Side-chain substitutions in a minibinder against a pyrophosphokinase

The target was 2-amino-4-hydroxy-6-hydroxymethyldihydropteridine pyrophosphokinase from an unclassified member of the Verrucomicrobiota.

Target sequence: MPIGIALGSNLGESKMILKKSIEELLTIHNGAPETFLRSSFYKTAPLDCPLGSPPFLNAAIQLETQLSPYEVLVFLQAMELQAGRPNKRDFHAPRTLDLDLLYYNSITIVSPQLVLPHPRIQHRFFVLKPLVDINPDLILPGWEKTAASYLELLETTDI

Starting binder sequence: RPNYYENPPPPPHPNARLKLEPRRVRRNGRIVPILKVTWAWIDEDGERWEQIVFILEDGRYIAL

Co-folded model of the target and the binder:
Amino acid sequence: MPIGIALGSNLGESKMILKKSIEELLTIHNGAPETFLRSSFYKTAPLDCPLGSPPFLNAAIQLETQLSPYEVLVFLQAMELQAGRPNKRDFHAPRTLDLDLLYYNSITIVSPQLVLPHPRIQHRFFVLKPLVDINPDLILPGWEKTAASYLELLETTDI
Amino acid sequence: RPNYYENPPPPPHPNARLKLEPRRVRRNGRIVPILKVTWAWIDEDGERWEQIVFILEDGRYIAL
Repeated sequence: MPIGIALGSNLGESKMILKKSIEELLTIHNGAPETFLRSSFYKTAPLDCPLGSPPFLNAAIQLETQLSPYEVLVFLQAMELQAGRPNKRDFHAPRTLDLDLLYYNSITIVSPQLVLPHPRIQHRFFVLKPLVDINPDLILPGWEKTAASYLELLETTDI
Repeated sequence: RPNYYENPPPPPHPNARLKLEPRRVRRNGRIVPILKVTWAWIDEDGERWEQIVFILEDGRYIAL
């Protein structure tokens, strides 16, 4: 079943964190290599202010899986926990990895643990833009427009 | 509310390619021109990157 996952990281080693996460997600891909789809990495522009945080990096993937939606959720949560673990005191501070299950084929789930499709996709530029890289024509349950159309709305409204 | 910046950011990478897309958006009841600026590059490890900003008609910009 095709599933979409959003990835984000805001620590200085964020590129390596995202690359390792994608490699780990490839291990649950159960399809032809060309059906593992990934976006470009998206980097926030630097702030004018010296108080700015490290760049935030975003990406998205689509993969084929035989895992259930809840098995995927547990897998993602374990990856986030592992990435957030403290290193030794003489190394860098814990790193942040954010993984979101965006959709699981065409199913709808509404539960305390999991809402699919993810309810905020249409309003998040850093989720929509990577999704459009991999499937501009994506229409999820409950959507009236494609991902590309929702992205255009974000880019032309209230900026 | 978007963050506005006075100075355009530098190119994010020595080999970044620039793409400029004129857009029209609604701001404060008016339709105004803006410029969508996309920087794209491939880094030393072969990874594809993008950085996107929007430049307002007065020269300020919004980073996403």

Every structure and every effect described here was computed, and none was measured in a laboratory.

The binder substitutions P10R and I52T, made together, probably impaired binding, according to the prediction. Position 10, in a loop, had no lasting contact with the target as either residue. Ile52, on the binder's third strand, had rested against target Tyr42, Phe125 and Lys129, and threonine kept none of these contacts, suggesting that it was too small and polar for the patch. The starting design remained the current lead.

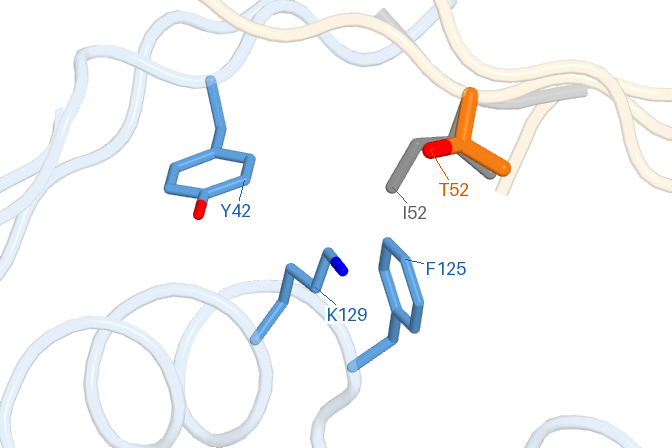
I52T beside target Tyr42, Phe125 and Lys129, with the old side chain in gray, the new one in orange and target residues in blue. In every panel, a dashed line is a polar contact in that particular model; only those that persist from model to model count as bonds in the text.

V25L, D45E and R48Y, all within the binding region, were together predicted to disfavor binding. On the first strand, leucine only grazed the target where valine had packed against its Thr156 and Ile159. Binder Glu45 preserved the salt bridges to target Lys15 and Lys19. Tyr48, on the third strand, lost arginine's hydrogen bond to the backbone of target Arg38. Either loss could have contributed, and the mutant was dropped.

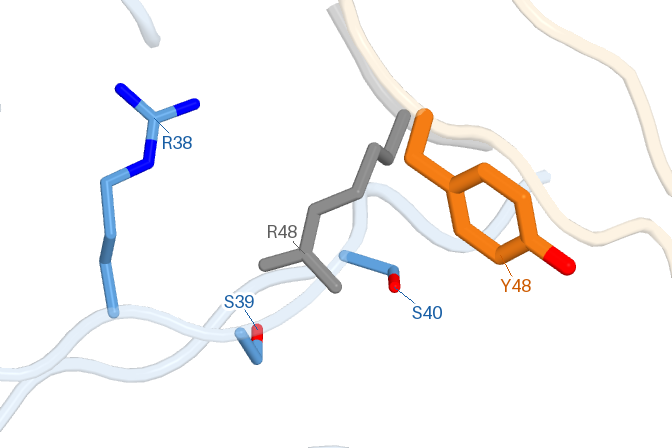
R48Y near target Arg38, Ser39 and Ser40.

R26E was evaluated next, and the computed call was neutral. On the first strand, arginine had only brushed target Thr156 and Asp158, and glutamate only brushed Thr157. Such a peripheral position evidently tolerated a charge reversal, and the current lead was unchanged.

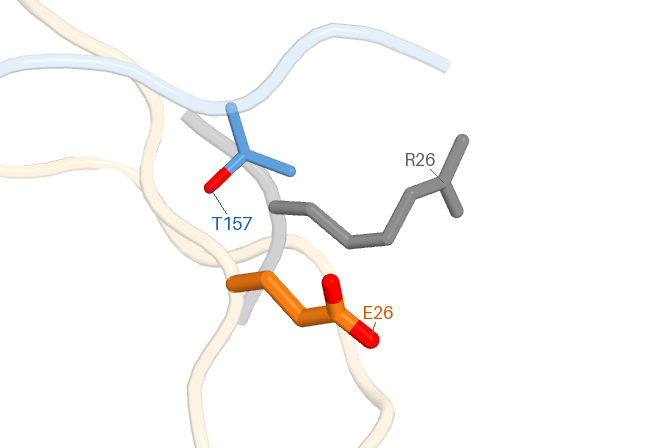
R26E near target Thr157.

The mutant carrying K36R, E47Q and L64F was flagged for lower predicted affinity and set aside. On the second strand, Arg36 kept the salt bridge to target Glu155 but not lysine's packing. On the third, uncharged Gln47 replaced salt bridges to target Lys19 and Arg38 with a hydrogen bond to Arg38. The binder's terminal residue, now phenylalanine, left target Phe125. Any of the three could have been responsible.

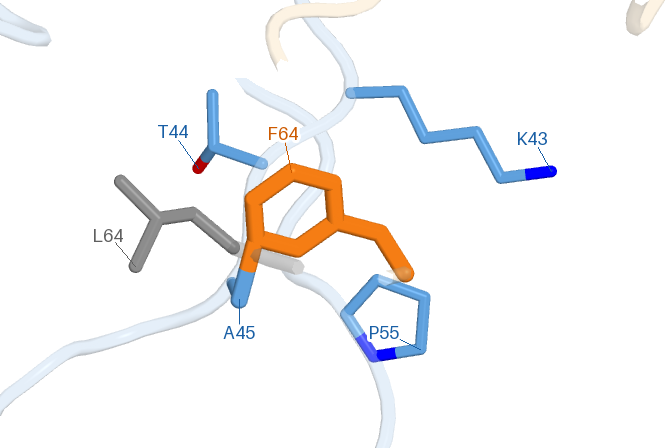
L64F near target Lys43, Thr44, Ala45 and Pro55, with the old binder laid onto the new pose.

The predicted effect of I34E on binding was detrimental. Ile34, on the binder's second strand, had made only slight contact with target Ile159, yet the mutant could not be placed reliably on the target. That contact hardly explained the result, although glutamate may have been unwelcome near acidic target Glu155. Isoleucine was retained.

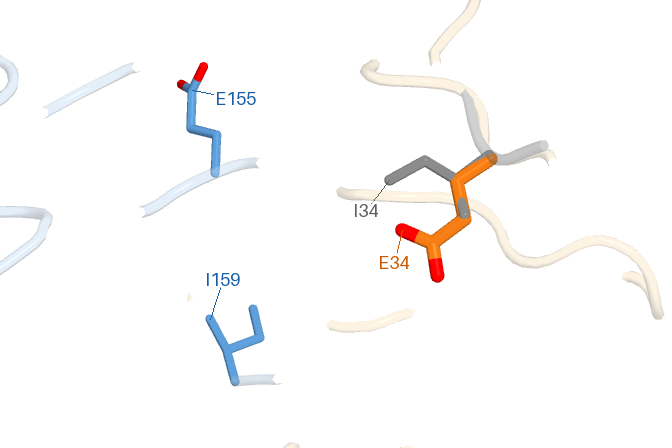
I34E near target Glu155 and Ile159.

With V25L and D43W in place, the binder was predicted to fall far below the current lead. No dependable binding arrangement emerged, so the new contacts were unknown. Binder Val25 had packed against target Thr156 and Ile159, while Asp43, on the second strand, had paired with target Lys15. Exchanging that acid for a bulky, uncharged ring was a plausible but untested cause. Neither substitution was kept.

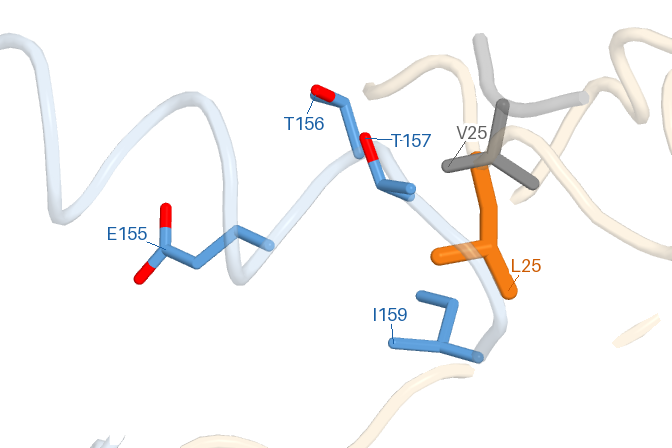
V25L near target Glu155, Thr156, Thr157 and Ile159, with the mutant laid onto the earlier design's pose.

E50Y with I52Y was expected to weaken binding. Both third-strand tyrosines packed against target Tyr42, and Tyr52 retained isoleucine's other partners while adding a backbone hydrogen bond to target Lys43. However, salt bridges were lost between binder position 50 and target Lys129, and between binder Arg23 and target Glu155. Two large rings may have suited the site poorly, but the contacts did not settle the cause. The pair was discarded.

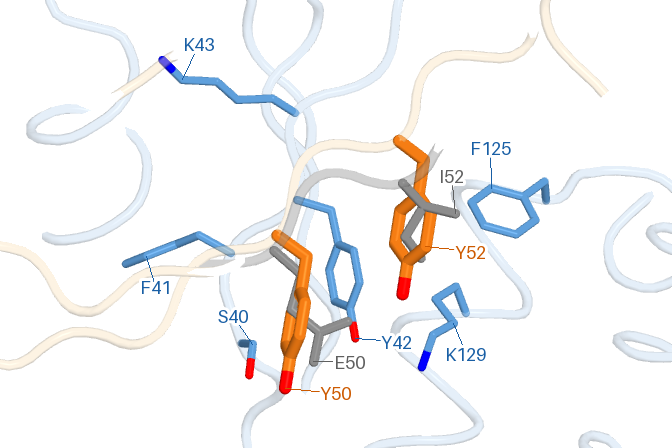
E50Y and I52Y beside target Ser40, Phe41, Tyr42, Lys43, Phe125 and Lys129.

E50Q, within the binding region, was predicted to favor binding. Glutamate had formed a salt bridge with target Lys129 but also lay close to the like charge of target Asp133. Glutamine gave up both interactions, added a hydrogen bond to target Tyr42 and preserved the backbone pairing with target Phe41 and Lys43. Since tyrosine had also removed the charge, the amide's compact shape and new bond may have mattered as well. This mutant became the current lead.

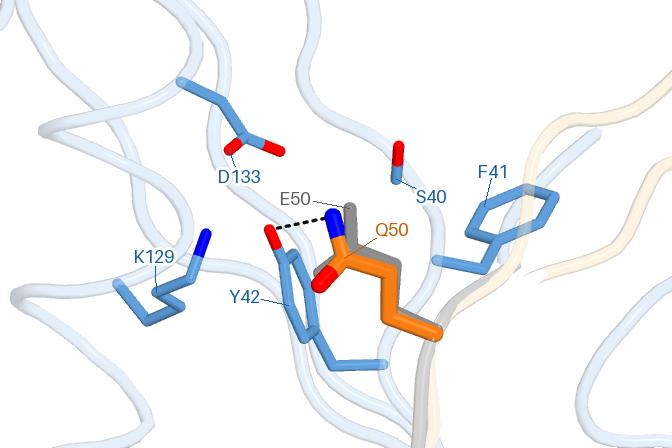
E50Q among target Ser40, Phe41, Tyr42, Lys129 and Asp133.

D45E and I52T were evaluated together, and the computed verdict was unfavorable. In its loop, the longer Glu45 reached target Lys19 as well as Lys15. Binder Thr52, however, touched only target Phe125, having lost Tyr42 and Lys129. Despite some gains elsewhere, the mutant was not kept, and the reduced packing again pointed toward position 52.

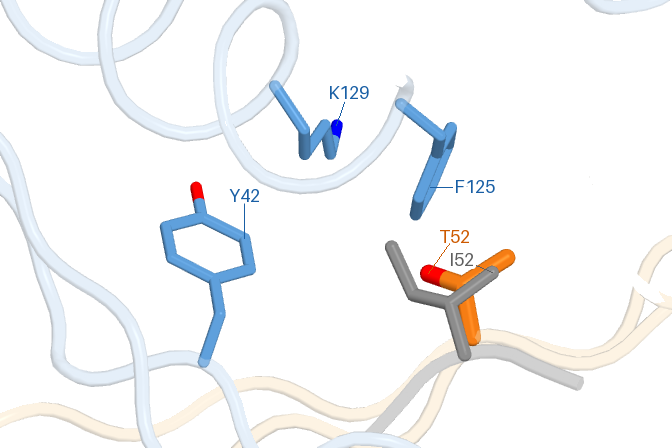
I52T beside target Tyr42, Phe125 and Lys129.

For I62L, predicted affinity was essentially flat. This loop isoleucine had only skimmed target Leu47, and leucine found no regular partner. Little seemed to depend on the choice between the isomers, and isoleucine stayed.

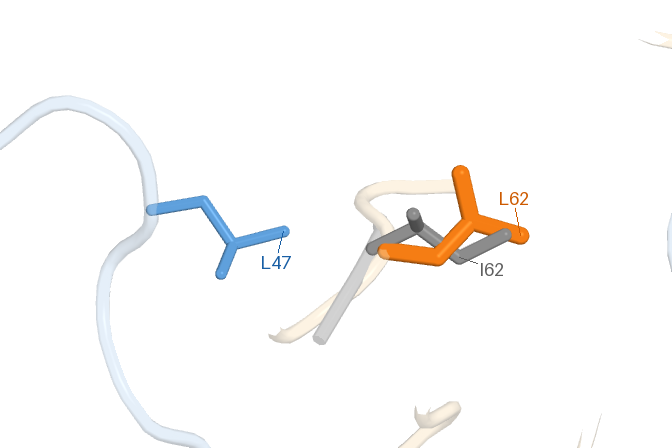
I62L near target Leu47.

The modelled effect of E47D with L56D was favorable. The shorter Asp47 kept glutamate's salt bridges to target Lys19 and Arg38 and its packing on Phe41, while adding a salt bridge to Lys15. Binder loop position 56 was out of regular contact before and after. A better fit to the basic cluster was the likelier explanation, although it was not tested separately. Both substitutions entered the current lead.

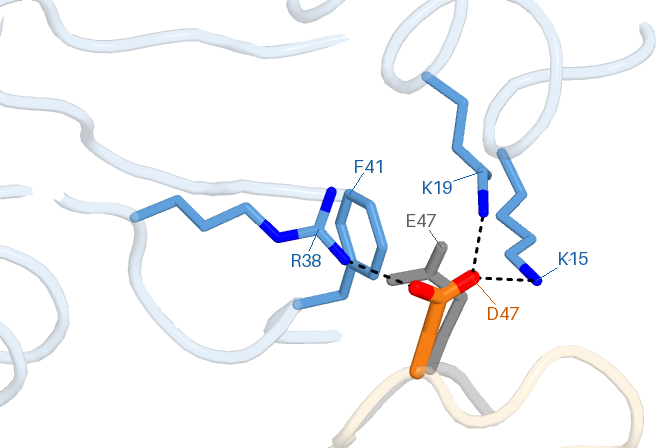
E47D among target Lys15, Lys19, Arg38 and Phe41.

With R23V and I52V in place, the binder appeared in the prediction to underperform the current lead. On the first strand, Val23 lost arginine's salt bridges to target Glu152 and Glu155. Binder Val52, one carbon smaller than isoleucine, held only target Phe125, suggesting that hydrophobicity without sufficient reach was inadequate. The two losses could not be separated, and neither substitution was retained.

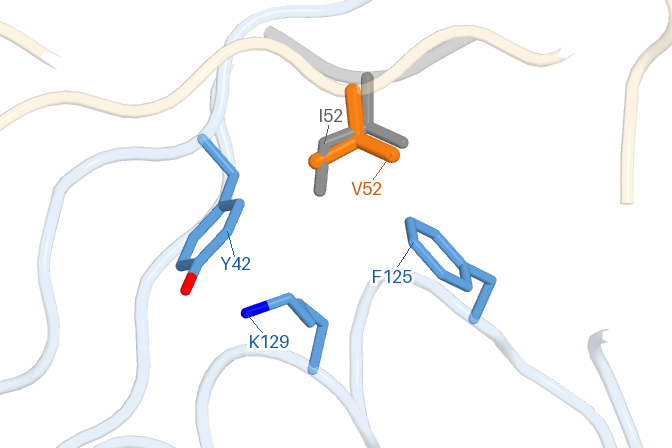
I52V beside target Tyr42, Phe125 and Lys129.

R1Q, V25N and W49Q together were predicted to impair binding. The binder's first residue had no persistent contact in either form, and Asn25 traded packing on target Thr156 for a hydrogen bond to the Ile159 backbone. On the third strand, tryptophan had covered target Lys15, Phe41, Lys43 and Leu57, whereas glutamine reached only Phe41. Lost nonpolar contact was a reasonable explanation, and the current lead stood.

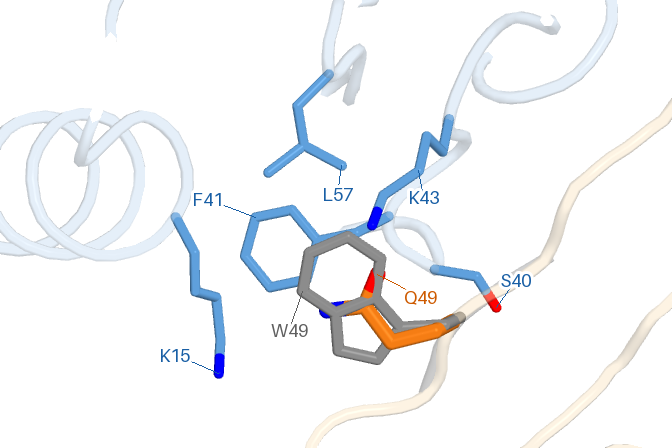
W49Q near target Lys15, Ser40, Phe41, Lys43 and Leu57.

P2E and R23F were jointly predicted to disfavor binding. Binder Pro2 had only grazed target Asp48, and glutamate made no regular contact. Phe23 packed against target Glu155 and Thr156 but could not replace arginine's salt bridges to Glu152 and Glu155. As with valine, the outcome was consistent with this acidic patch preferring a positive charge. The mutant was set aside.

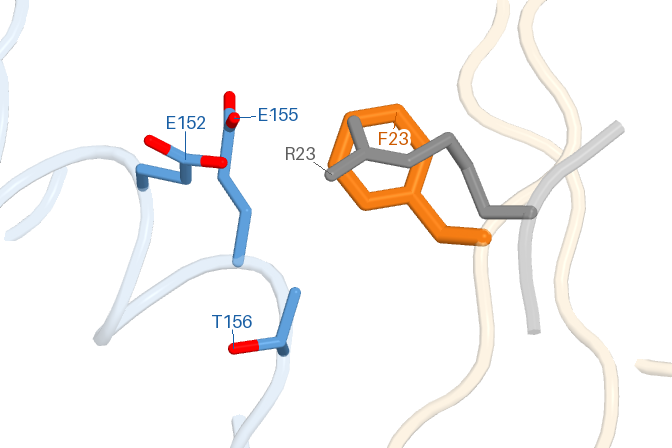
R23F near target Glu152, Glu155 and Thr156.

Y61R was evaluated alone, and the computed call was neutral. Arginine in this binder loop retained tyrosine's packing on target Leu47 and added a hydrogen bond to the Ala45 backbone, while binder Ile62 lost contact with target Ile159. The changes brought no clear advantage, and the current lead stayed as it was.

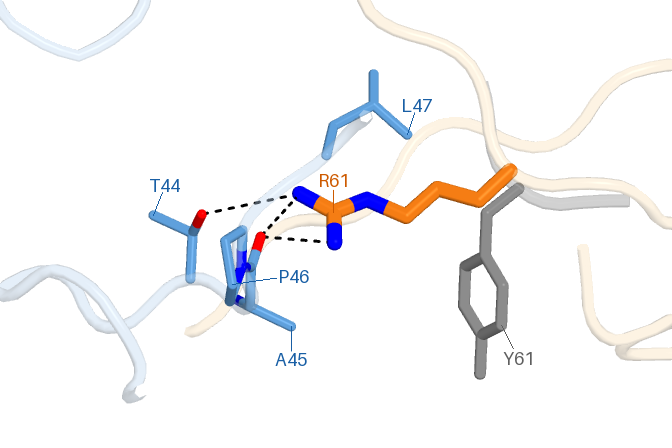
Y61R near target Thr44, Ala45, Pro46 and Leu47.

The combination of W49F, Y61R and L64K was flagged for higher predicted affinity. Binder Phe49 lost target Lys43 but still covered Lys15, Phe41 and Leu57. Binder Arg61 now formed a salt bridge with target Asp48 and a hydrogen bond to the Leu47 backbone. Terminal Lys64 kept leucine's contact with target Phe125, lost Phe126, and hydrogen-bonded to the backbone of Leu154, Glu155 and Thr157. Lysine's long chain and polar tip plausibly suited this mixed surface. Y61R alone had been neutral, but no single substitution could be credited, and all three joined the current lead.

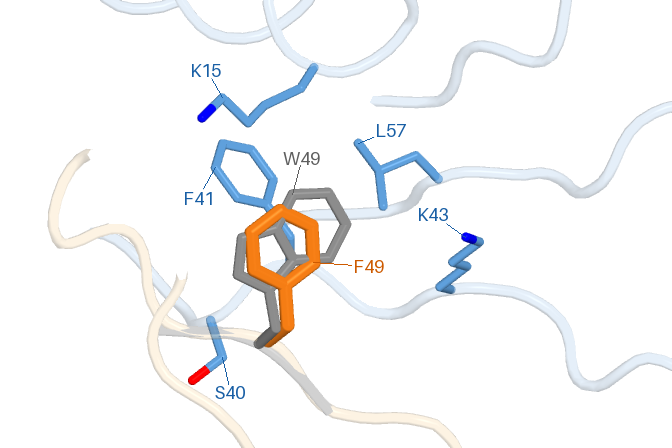
W49F near target Lys15, Ser40, Phe41, Lys43 and Leu57.

The predicted effect of N28G with I42T was neutral. Neither the loop position 28 nor the second-strand position 42 of the binder engaged the target consistently, before or after. The pair was not carried forward.

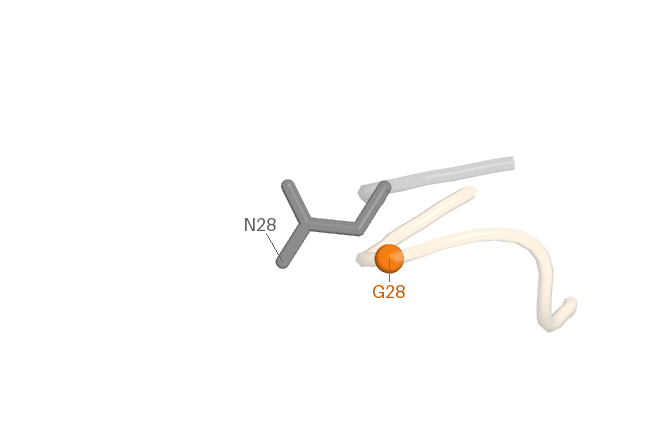
N28G, with no target residue close enough to be drawn.

With R61H in place, the binder was expected to match the current lead. Histidine replaced the salt bridge to target Asp48 with a hydrogen bond and lost contact with target Leu47. The salt bridge therefore seemed dispensable, though arginine was retained.

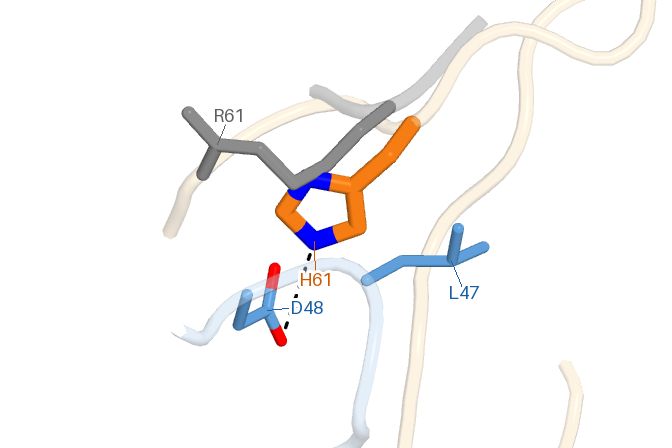
R61H near target Leu47 and Asp48.

The best design overall carried E47D, W49F, E50Q, L56D, Y61R and L64K. It was predicted to bind far better than the starting design, with a confidently modelled interface.

Final binder sequence: RPNYYENPPPPPHPNARLKLEPRRVRRNGRIVPILKVTWAWIDEDGDRFQQIVFIDEDGRRIAK

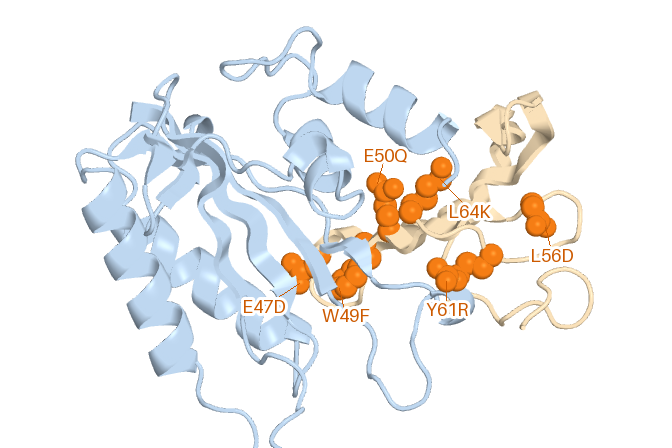
The final complex, with the target in pale blue, the binder in pale orange and side chains that differ from the start as orange spheres.

The predictions favored a binder whose third strand paired, through the backbone of positions 48 and 50, with target Phe41 and Lys43. Along that strand they favored arginine at 48, an aromatic ring at 49 over target Phe41 and Leu57, glutamine at 50 beside target Tyr42, and isoleucine at 52 spanning target Tyr42, Phe125 and Lys129.

Around this core, they favored complementary charges: aspartates at binder positions 43, 45 and 47 facing the basic cluster of target Lys15, Lys19 and Arg38, and Arg23 and Lys36 facing target Glu155. Valine at binder position 25 and lysine at 64 suited the target's C-terminal stretch, while positions 26, 61 and 62 were tolerant.

The changes to avoid, on these predictions, were an acid at binder position 34 or 50, smaller side chains at 52, loss of the ring at 49, and removal of the charges at 23, 43 or 47. Only the results at 34 and 50 came from single substitutions, so the other preferences remained inferences from combined mutants.